# Design review: a minibinder against a Flavobacteriaceae DUF4369 domain-containing protein

The starting design was a 92-residue minibinder with three helices and a short strand, which lay along a strand of its target, a DUF4369 domain-containing protein from Flavobacteriaceae. Nothing here was measured; every structure and outcome is a prediction.

Target sequence: MKFLIILFLIHSCANTKNQKDEKEEPAKIVFLTYSIQKNPETQITFLKQKLVVGKIKGYANNDKFQSEGDLECTFLDAKKNVLQVVNIENPLRKIVEYVNDSDNLEKRIIELDSTQFIIRAPYIENTKYLEISEFSKDKQTKKLLTTKL

Starting binder: DKVYIELLEEYKQLALLMRNGGNLDEELDYGDKELQKLYEEARKYMRKFKRLVQKYKRTKSKRRKRRIERQMRKVLKELRKVLTKFLRRLNQ

This is the structural model for those sequences.
């Protein structure tokens, strides 16, 4: 009786530990670098992809950037299923707000003809495509580029 | 005002290299210790710049405002150096 109880406990511990002892791959962050220009239509060119070991703490999909010219970046698997969506503030338009010498609020809008931007997200292993779309004034999107990763 | 606005523009451009869409609440833990060190140094300069912006906003003297602008420019110079090293390390 006592001998069988000891044997049973040993088997249970070993099985549990073996099921959990497989190492998970370390979390990675993907960096995707693009150029963008407007003349007069928006054109986007893929420049490079980089994977690094790391985590983004407190990562949340940011759905605030849905204004005209903001970018919707959709990560897709090989079957074109959506894996994640990352929205990016319009890289070609910067808004700077300040209080002038007369205590009035002023805005300065800085429009660029071209720039580079980086998409940074947690890496999802089965990602095969990145689709970049631009928001219109009506919050409808227009696809600009699909990158095969 | 022209100088101050130009400094804010440069800061926003540099900050985009560190953040996805300008989100300041993200914290990254890189597995590479040198990359993590450079990332944390860049965040330090970004916080310092933000403090100088607040100081500038509550300062009324034009002479003091110009002094703050020089401090802001120095911080941006250091931030650019750190970000250059960060990007070089990232791309190795």
């Amino acid at each position: 009786m006592k001998f069988l109880i000891i044997l049973f406990l040993i088997h249970s511990c070993a099985n549990t530990k073996n099921q959990k002892d497989e190492k998970e791959e370390p979390a990675k962050i993907v960096f995707l670098t693009y150029s963008i220009q407007k003349n007069p239509e928006t054109q986007i060119t893929f420049l490079k992809q980089k994977l690094v070991v790391g985590k983004i703490k407190g990562y949340a999909n940011n759905d605030k950037f849905q204004s005209e010219g903001d970018l919707e970046c959709t990560f897709l698997d090989a079957k074109k299923n959506v894996l994640q969506v990352v929205n990016i503030e319009n890289p070609l338009r910067k808004i700077v707000e300040y209080v002038n010498d007369s205590d009035n609020l002023e805005k300065r809008i800085i429009e660029l003809d071209s720039t580079q931007f980086i998409i940074r997200a947690p890496y999802i292993e089965n990602t095969k495509y990145l689709e970049i779309s631009e928001f219109s004034k009506d919050k409808q999107t227009k696809k600009l580029l699909t990158t095969k990763l | 005002d022209k100088v101050y606005i130009e400094l804010l523009e440069e800061y926003k451009q540099l900050a985009l290299l560190m953040r996805n869409g300008g989100n300041l609440d993200e914290e990254l833990d890189y597995g590479d210790k040198e990359l993590q060190k450079l990332y944390e140094e860049a965040r330090k300069y970004m916080r310092k710049f933000k403090r100088l912006v607040q100081k500038y906003k509550r300062t009324k003297s034009k002479r003091r405002k110009r002094r703050i602008e020089r401090q802001m420019r120095k911080v941006l110079k250091e931030l650019r150096k750190v970000l250059t090293k960060f990007l070089r390390r990232l791309n190795q």

Binder residues E27, D29 and G31 made backbone hydrogen bonds with target K57, K55 and V53. The first helix rested on target V96, Y98, R108 and I110, and the following loop met target R120. Binder Y30 and L90 shared a hydrophobic patch at target F31 and V52.

Each design was made from, and compared with, the best one so far, called the baseline. Mutations always refer to the binder.

## The second helix and the paired strand

K57→E replaced a second-helix lysine that had no stable contact with the target. In the model, it appeared to leave the binder far better at binding, and it entered the baseline. The glutamate lay against target V99 and hydrogen-bonded to its backbone, while binder E9 lost its salt bridge to target R108. Removing a positive charge near that arginine may have mattered more than the new contacts.

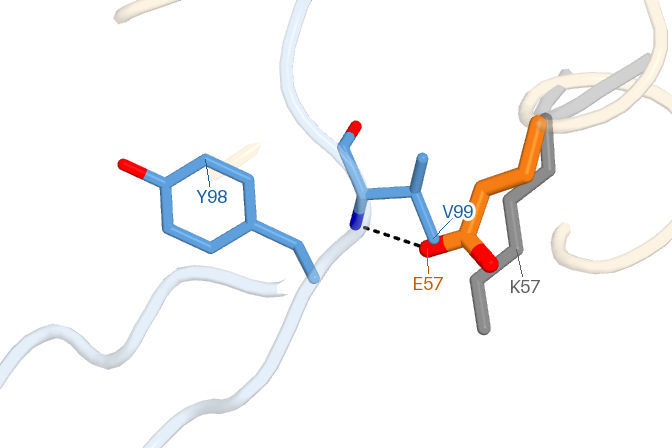
K57→E beside target Y98 and V99, with the old side chain in gray, the new one in orange and target residues in blue. The close-ups each come from a single predicted structure, whose polar contacts are dashed; only those that persist from model to model count as bonds in the text.

Y30→E changed the strand tyrosine that covered target I29, F31 and V52. With it included, the binder was predicted to fall far short of the baseline. The complex could not be modelled reliably, plausibly because a charged group made a poor substitute for a ring on this nonpolar patch.

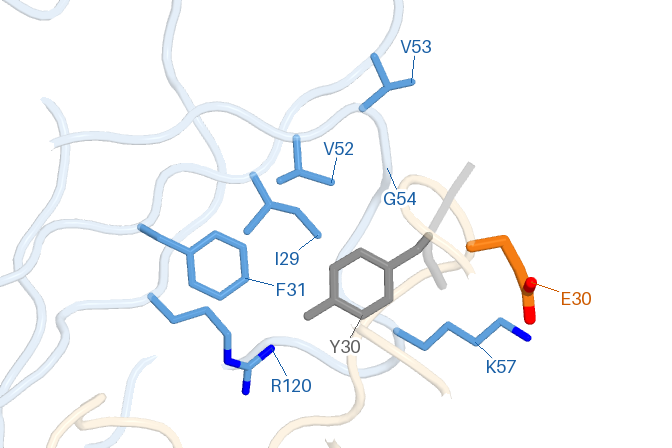
Y30→E with target I29, F31, V52 and their neighbours.

## The loops flanking the strand

N20→D + E27→Y altered an asparagine that touched target I88 and R120, bonding to the latter's backbone, and a glutamate paired with target K57. Through these mutations, predicted affinity fell sharply. No dependable binding arrangement emerged, and the loss could not be assigned to either mutation alone.

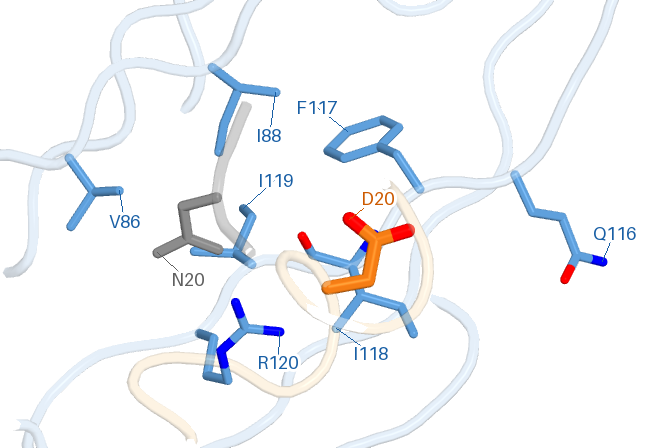
N20→D, laid onto the earlier design's pose, near target I88, I118 and R120.

R19→G removed a loop arginine that only grazed target R120. The modelled binder appeared better at binding, and the mutation was carried forward. The glycine made only glancing contact with target I118 and R120, while binder K12 gained packing on target K94. Relief from having a long, positive side chain beside target R120 was a possible explanation.

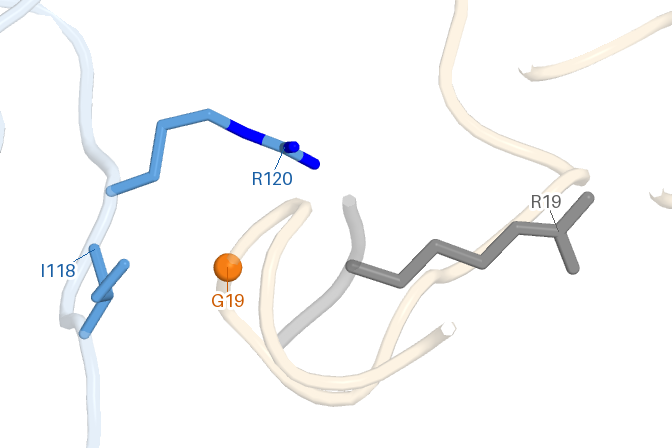
R19→G near target I118 and R120, with the old binder laid onto the new pose.

Q13→W + N23→R replaced a first-helix glutamine hydrogen-bonded to target K94 and a loop asparagine with no consistent partner. Carrying both, the binder was expected to track the baseline closely, and neither was kept. The tryptophan rested on target K94 and L112, and the arginine reached target F65 and the backbone of target N87. These added contacts brought no evident net benefit.

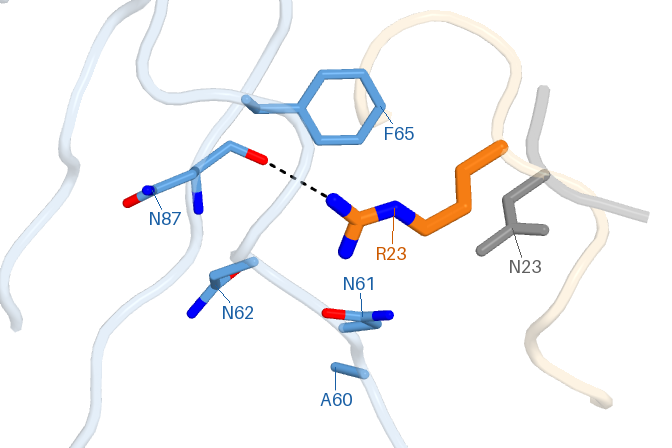
N23→R with target F65, N87 and nearby residues.

G19→D put a side chain back on the glycine that skimmed target I118 and R120. With this change, computed affinity held steady, so glycine stayed. The aspartate hardly met target R120, and binder M18, E26 and L28 lost contacts with that arginine, though binder N20 gained one. The earlier improvement therefore probably came from losing arginine, with no special need for glycine.

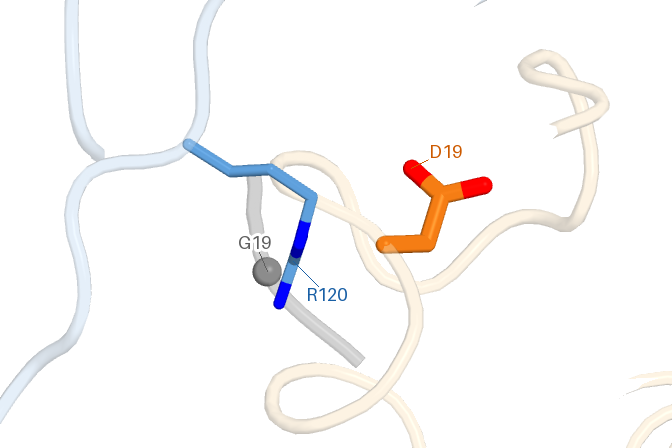
G19→D near target R120, with the old binder laid onto the new pose.

G31→F enlarged the glycine just past the strand, whose backbone bonded to target V53. In the model, this left the binder much worse at binding. It had no trustworthy placement on the target; the ring may have lacked room, or the turn may have needed a shape that glycine adopts easily.

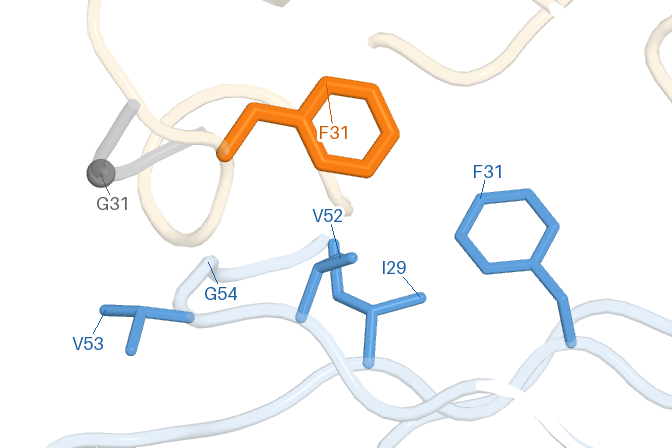
G31→F, laid onto the earlier design's pose, near target V52, V53 and G54.

## The first helix and the adjoining loop and strand

E9→K reversed the charge of a first-helix residue lying on target I110. With the lysine present, the binder was predicted to outbind the baseline by a wide margin, and it became the new baseline. The lysine spanned target I110 and L112, and binder I5 and L8 also settled onto target I110. Its long aliphatic stem probably suited this hydrophobic surface and helped seat the helix.

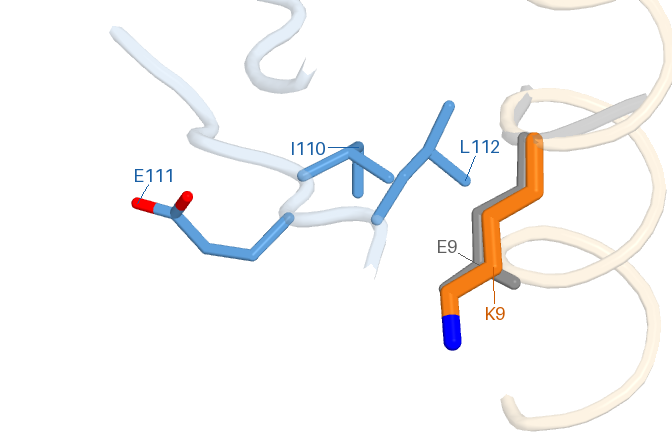
E9→K beside target I110, E111 and L112, with the old binder laid onto the new pose.

D25→S + E27→W changed an aspartate salt-bridged to target K64 and the glutamate paired with target K57. Modified this way, the binder showed about the same predicted affinity, and the pair was dropped. The serine lost the bridge, while the tryptophan kept the backbone bond and leaned on target K57. Either both side chains mattered little or their effects cancelled.

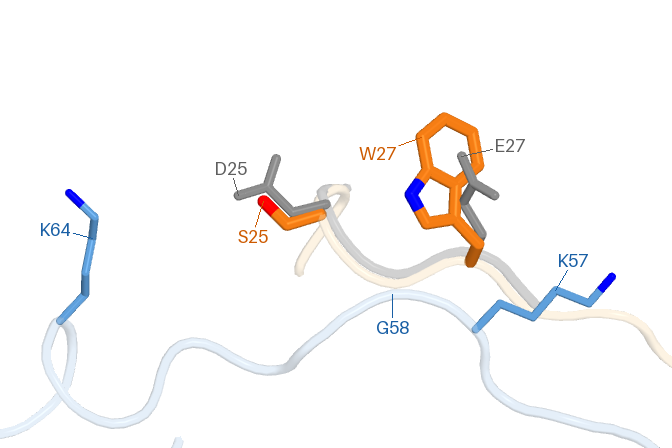
D25→S + E27→W with target K57, G58 and K64.

Y4→I + L16→N replaced two first-helix residues: a tyrosine against target R108 and a leucine against target P91, T115 and F117. Together they appeared to improve modelled binding, and both joined the baseline. The isoleucine still touched target R108. The asparagine kept a backbone bond to target I118 and added hydrogen bonds to target T115 and the backbone of target P91. Satisfying those polar groups may have helped, although neither mutation was tried alone.

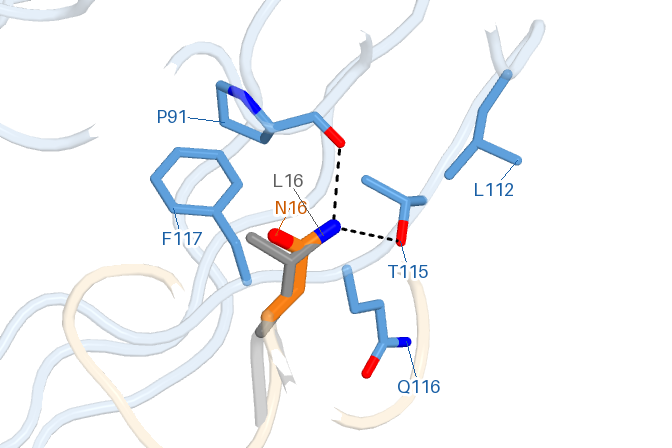
L16→N among target P91, T115 and F117.

N20→Y changed the loop asparagine that sat against target I88 and R120 and bonded to the backbones of target I118 and R120. With tyrosine there, the binder was expected to underperform the baseline. The ring merely brushed target R120, suggesting that it could not take the small amide's place along the target backbone.

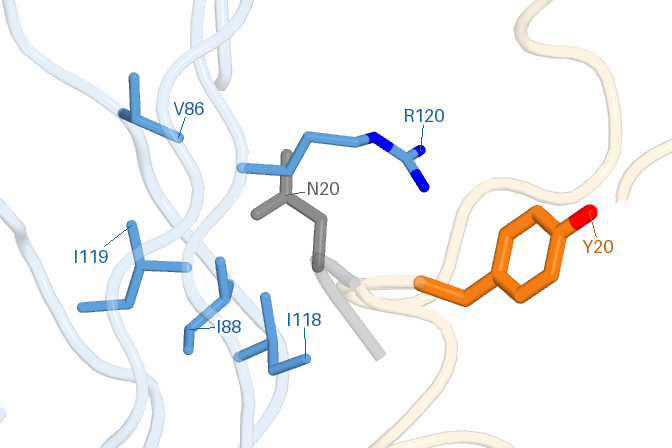
N20→Y near target I88, I118 and R120.

L28→F enlarged a strand leucine nestled among target I29, I56 and R120. Computed affinity held level through the swap, and leucine was retained. Phenylalanine met the same residues, so the site seemed to accept either hydrophobic shape.

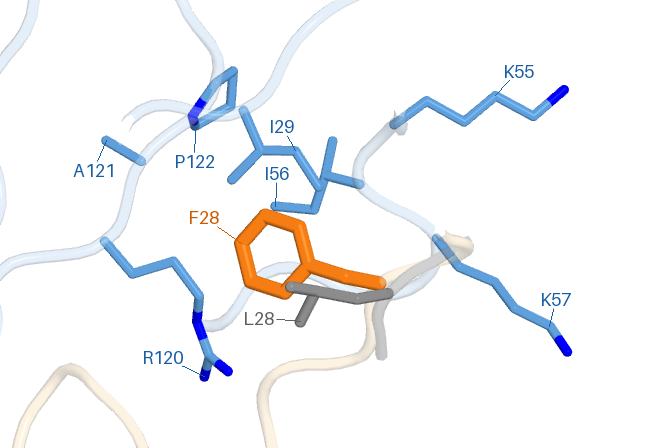
L28→F among target I29, I56 and R120.

## Contacts around target V99 and I118

R58→K exchanged a second-helix arginine that rested on target V99. The modelled binder appeared no better or worse at binding, and the baseline stood. The lysine only skirted target V99, N100, D101 and D103, implying that the arginine's packing had contributed little.

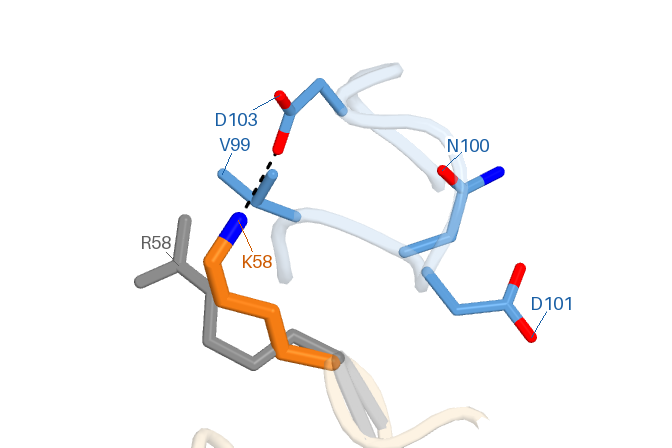
R58→K near target V99, N100, D101 and D103.

N16→R replaced the asparagine bonded to target P91, T115 and I118. With arginine included, the binder was predicted to trail the baseline badly. The new residue kept a bond to target T115 but traded its other partners for target Q116, and binder K12 lost its links to target E89 and R93. Arginine was probably too long for the site.

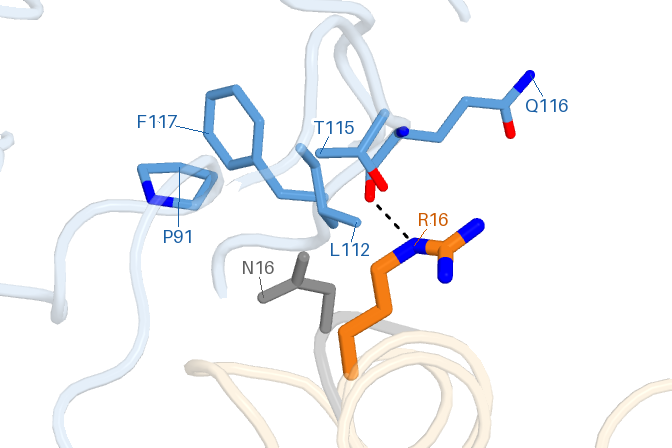
N16→R with target P91, T115, Q116 and F117.

N20→W again altered the asparagine held against target I88, I118 and R120. Through this mutation, predicted affinity fell. Like tyrosine, tryptophan lost the backbone bonds and scarcely reached target R120, supporting the inference that large rings fitted poorly here.

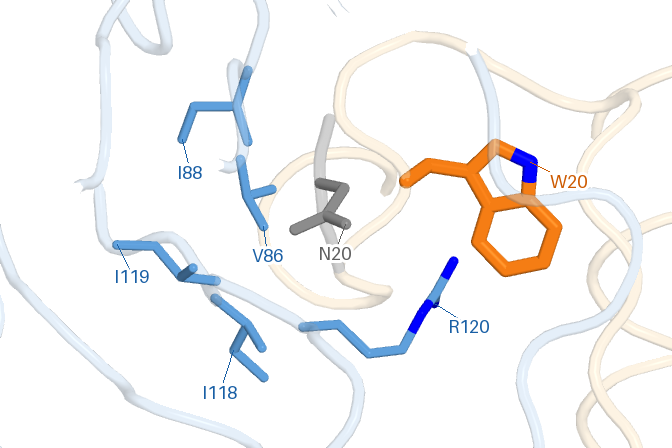
N20→W near target I88, I118 and R120.

L17→P changed a leucine late in the first helix that lay on target Q116. In the model, the binder became far worse at binding. The proline made only faint contact with target I118, and binder K12 and Q54 lost bonds to the target backbone. Lacking an amide hydrogen, proline likely distorted the helix.

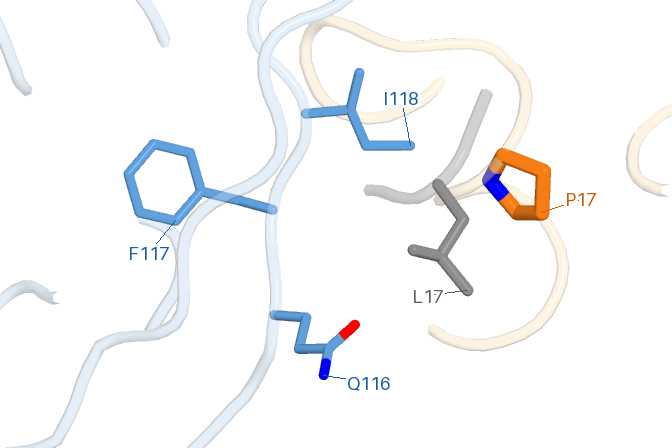
L17→P beside target Q116, F117 and I118.

E57→H replaced the glutamate that by then touched target Y98, shared a backbone bond with target D101 and salt-bridged target R108. With histidine in place, the binder was expected to stay close to the baseline, which was kept. Histidine preserved the first two contacts and hydrogen-bonded to target R108, so a negative charge seemed unnecessary.

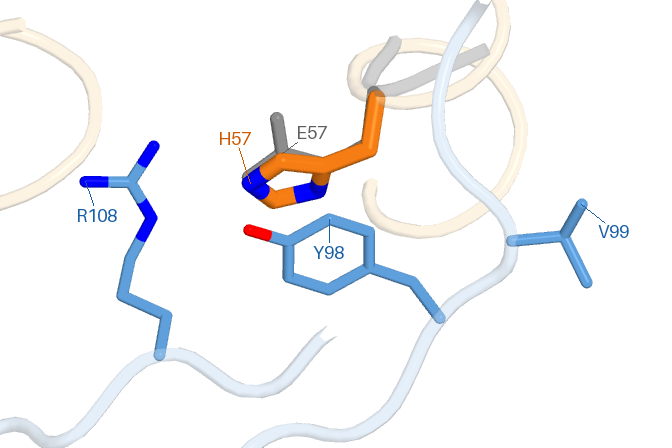
E57→H with target Y98, V99 and R108.

Y39→N shortened a second-helix tyrosine in marginal contact with target R120. Predicted affinity was essentially unchanged, and the mutation was not adopted. The asparagine found no lasting partner on the target, consistent with a peripheral position.

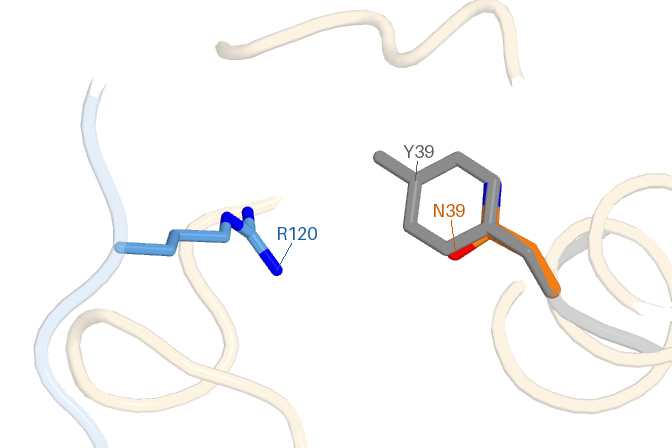
Y39→N with target R120.

## The interface as a whole

The best design carried Y4→I + E9→K + L16→N + R19→G + K57→E. It was predicted to bind far better than the start, with a confidently modelled interface.

Its sequence: DKVIIELLKEYKQLANLMGNGGNLDEELDYGDKELQKLYEEARKYMRKFKRLVQKYERTKSKRRKRRIERQMRKVLKELRKVLTKFLRRLNQ

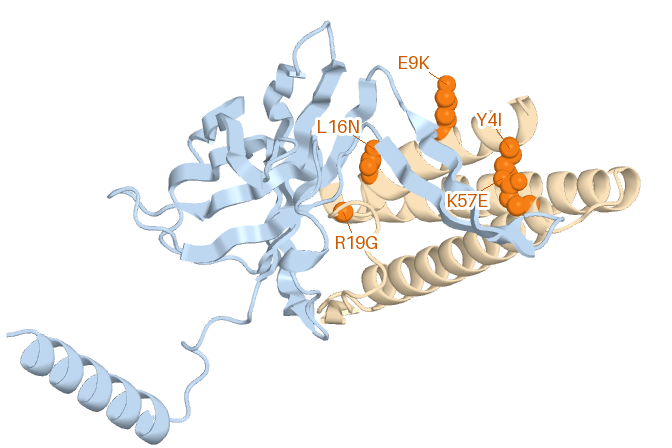
The whole final complex, with the target in pale blue, the binder in pale orange and side chains that differ from the start as orange spheres.

The predictions favored a binder strand paired with the backbone of target V53 to K57, with leucine or phenylalanine at binder position 28, tyrosine at 30 and glycine at 31. On the first helix, they favored lysine at 9 over target I110 and L112, and a compact hydrogen-bonding asparagine at 16, introduced together with isoleucine at 4. Binder position 20 did best with asparagine against the backbone of target I118 and R120. Near target R120 and R108, the binder fared better with glycine or aspartate at 19 and glutamate or histidine at 57.

The choices they disfavored in the binder were arginine at 16 or 19, lysine at 57, glutamate at 9 or 30, proline at 17, and bulky rings at 20 or 31.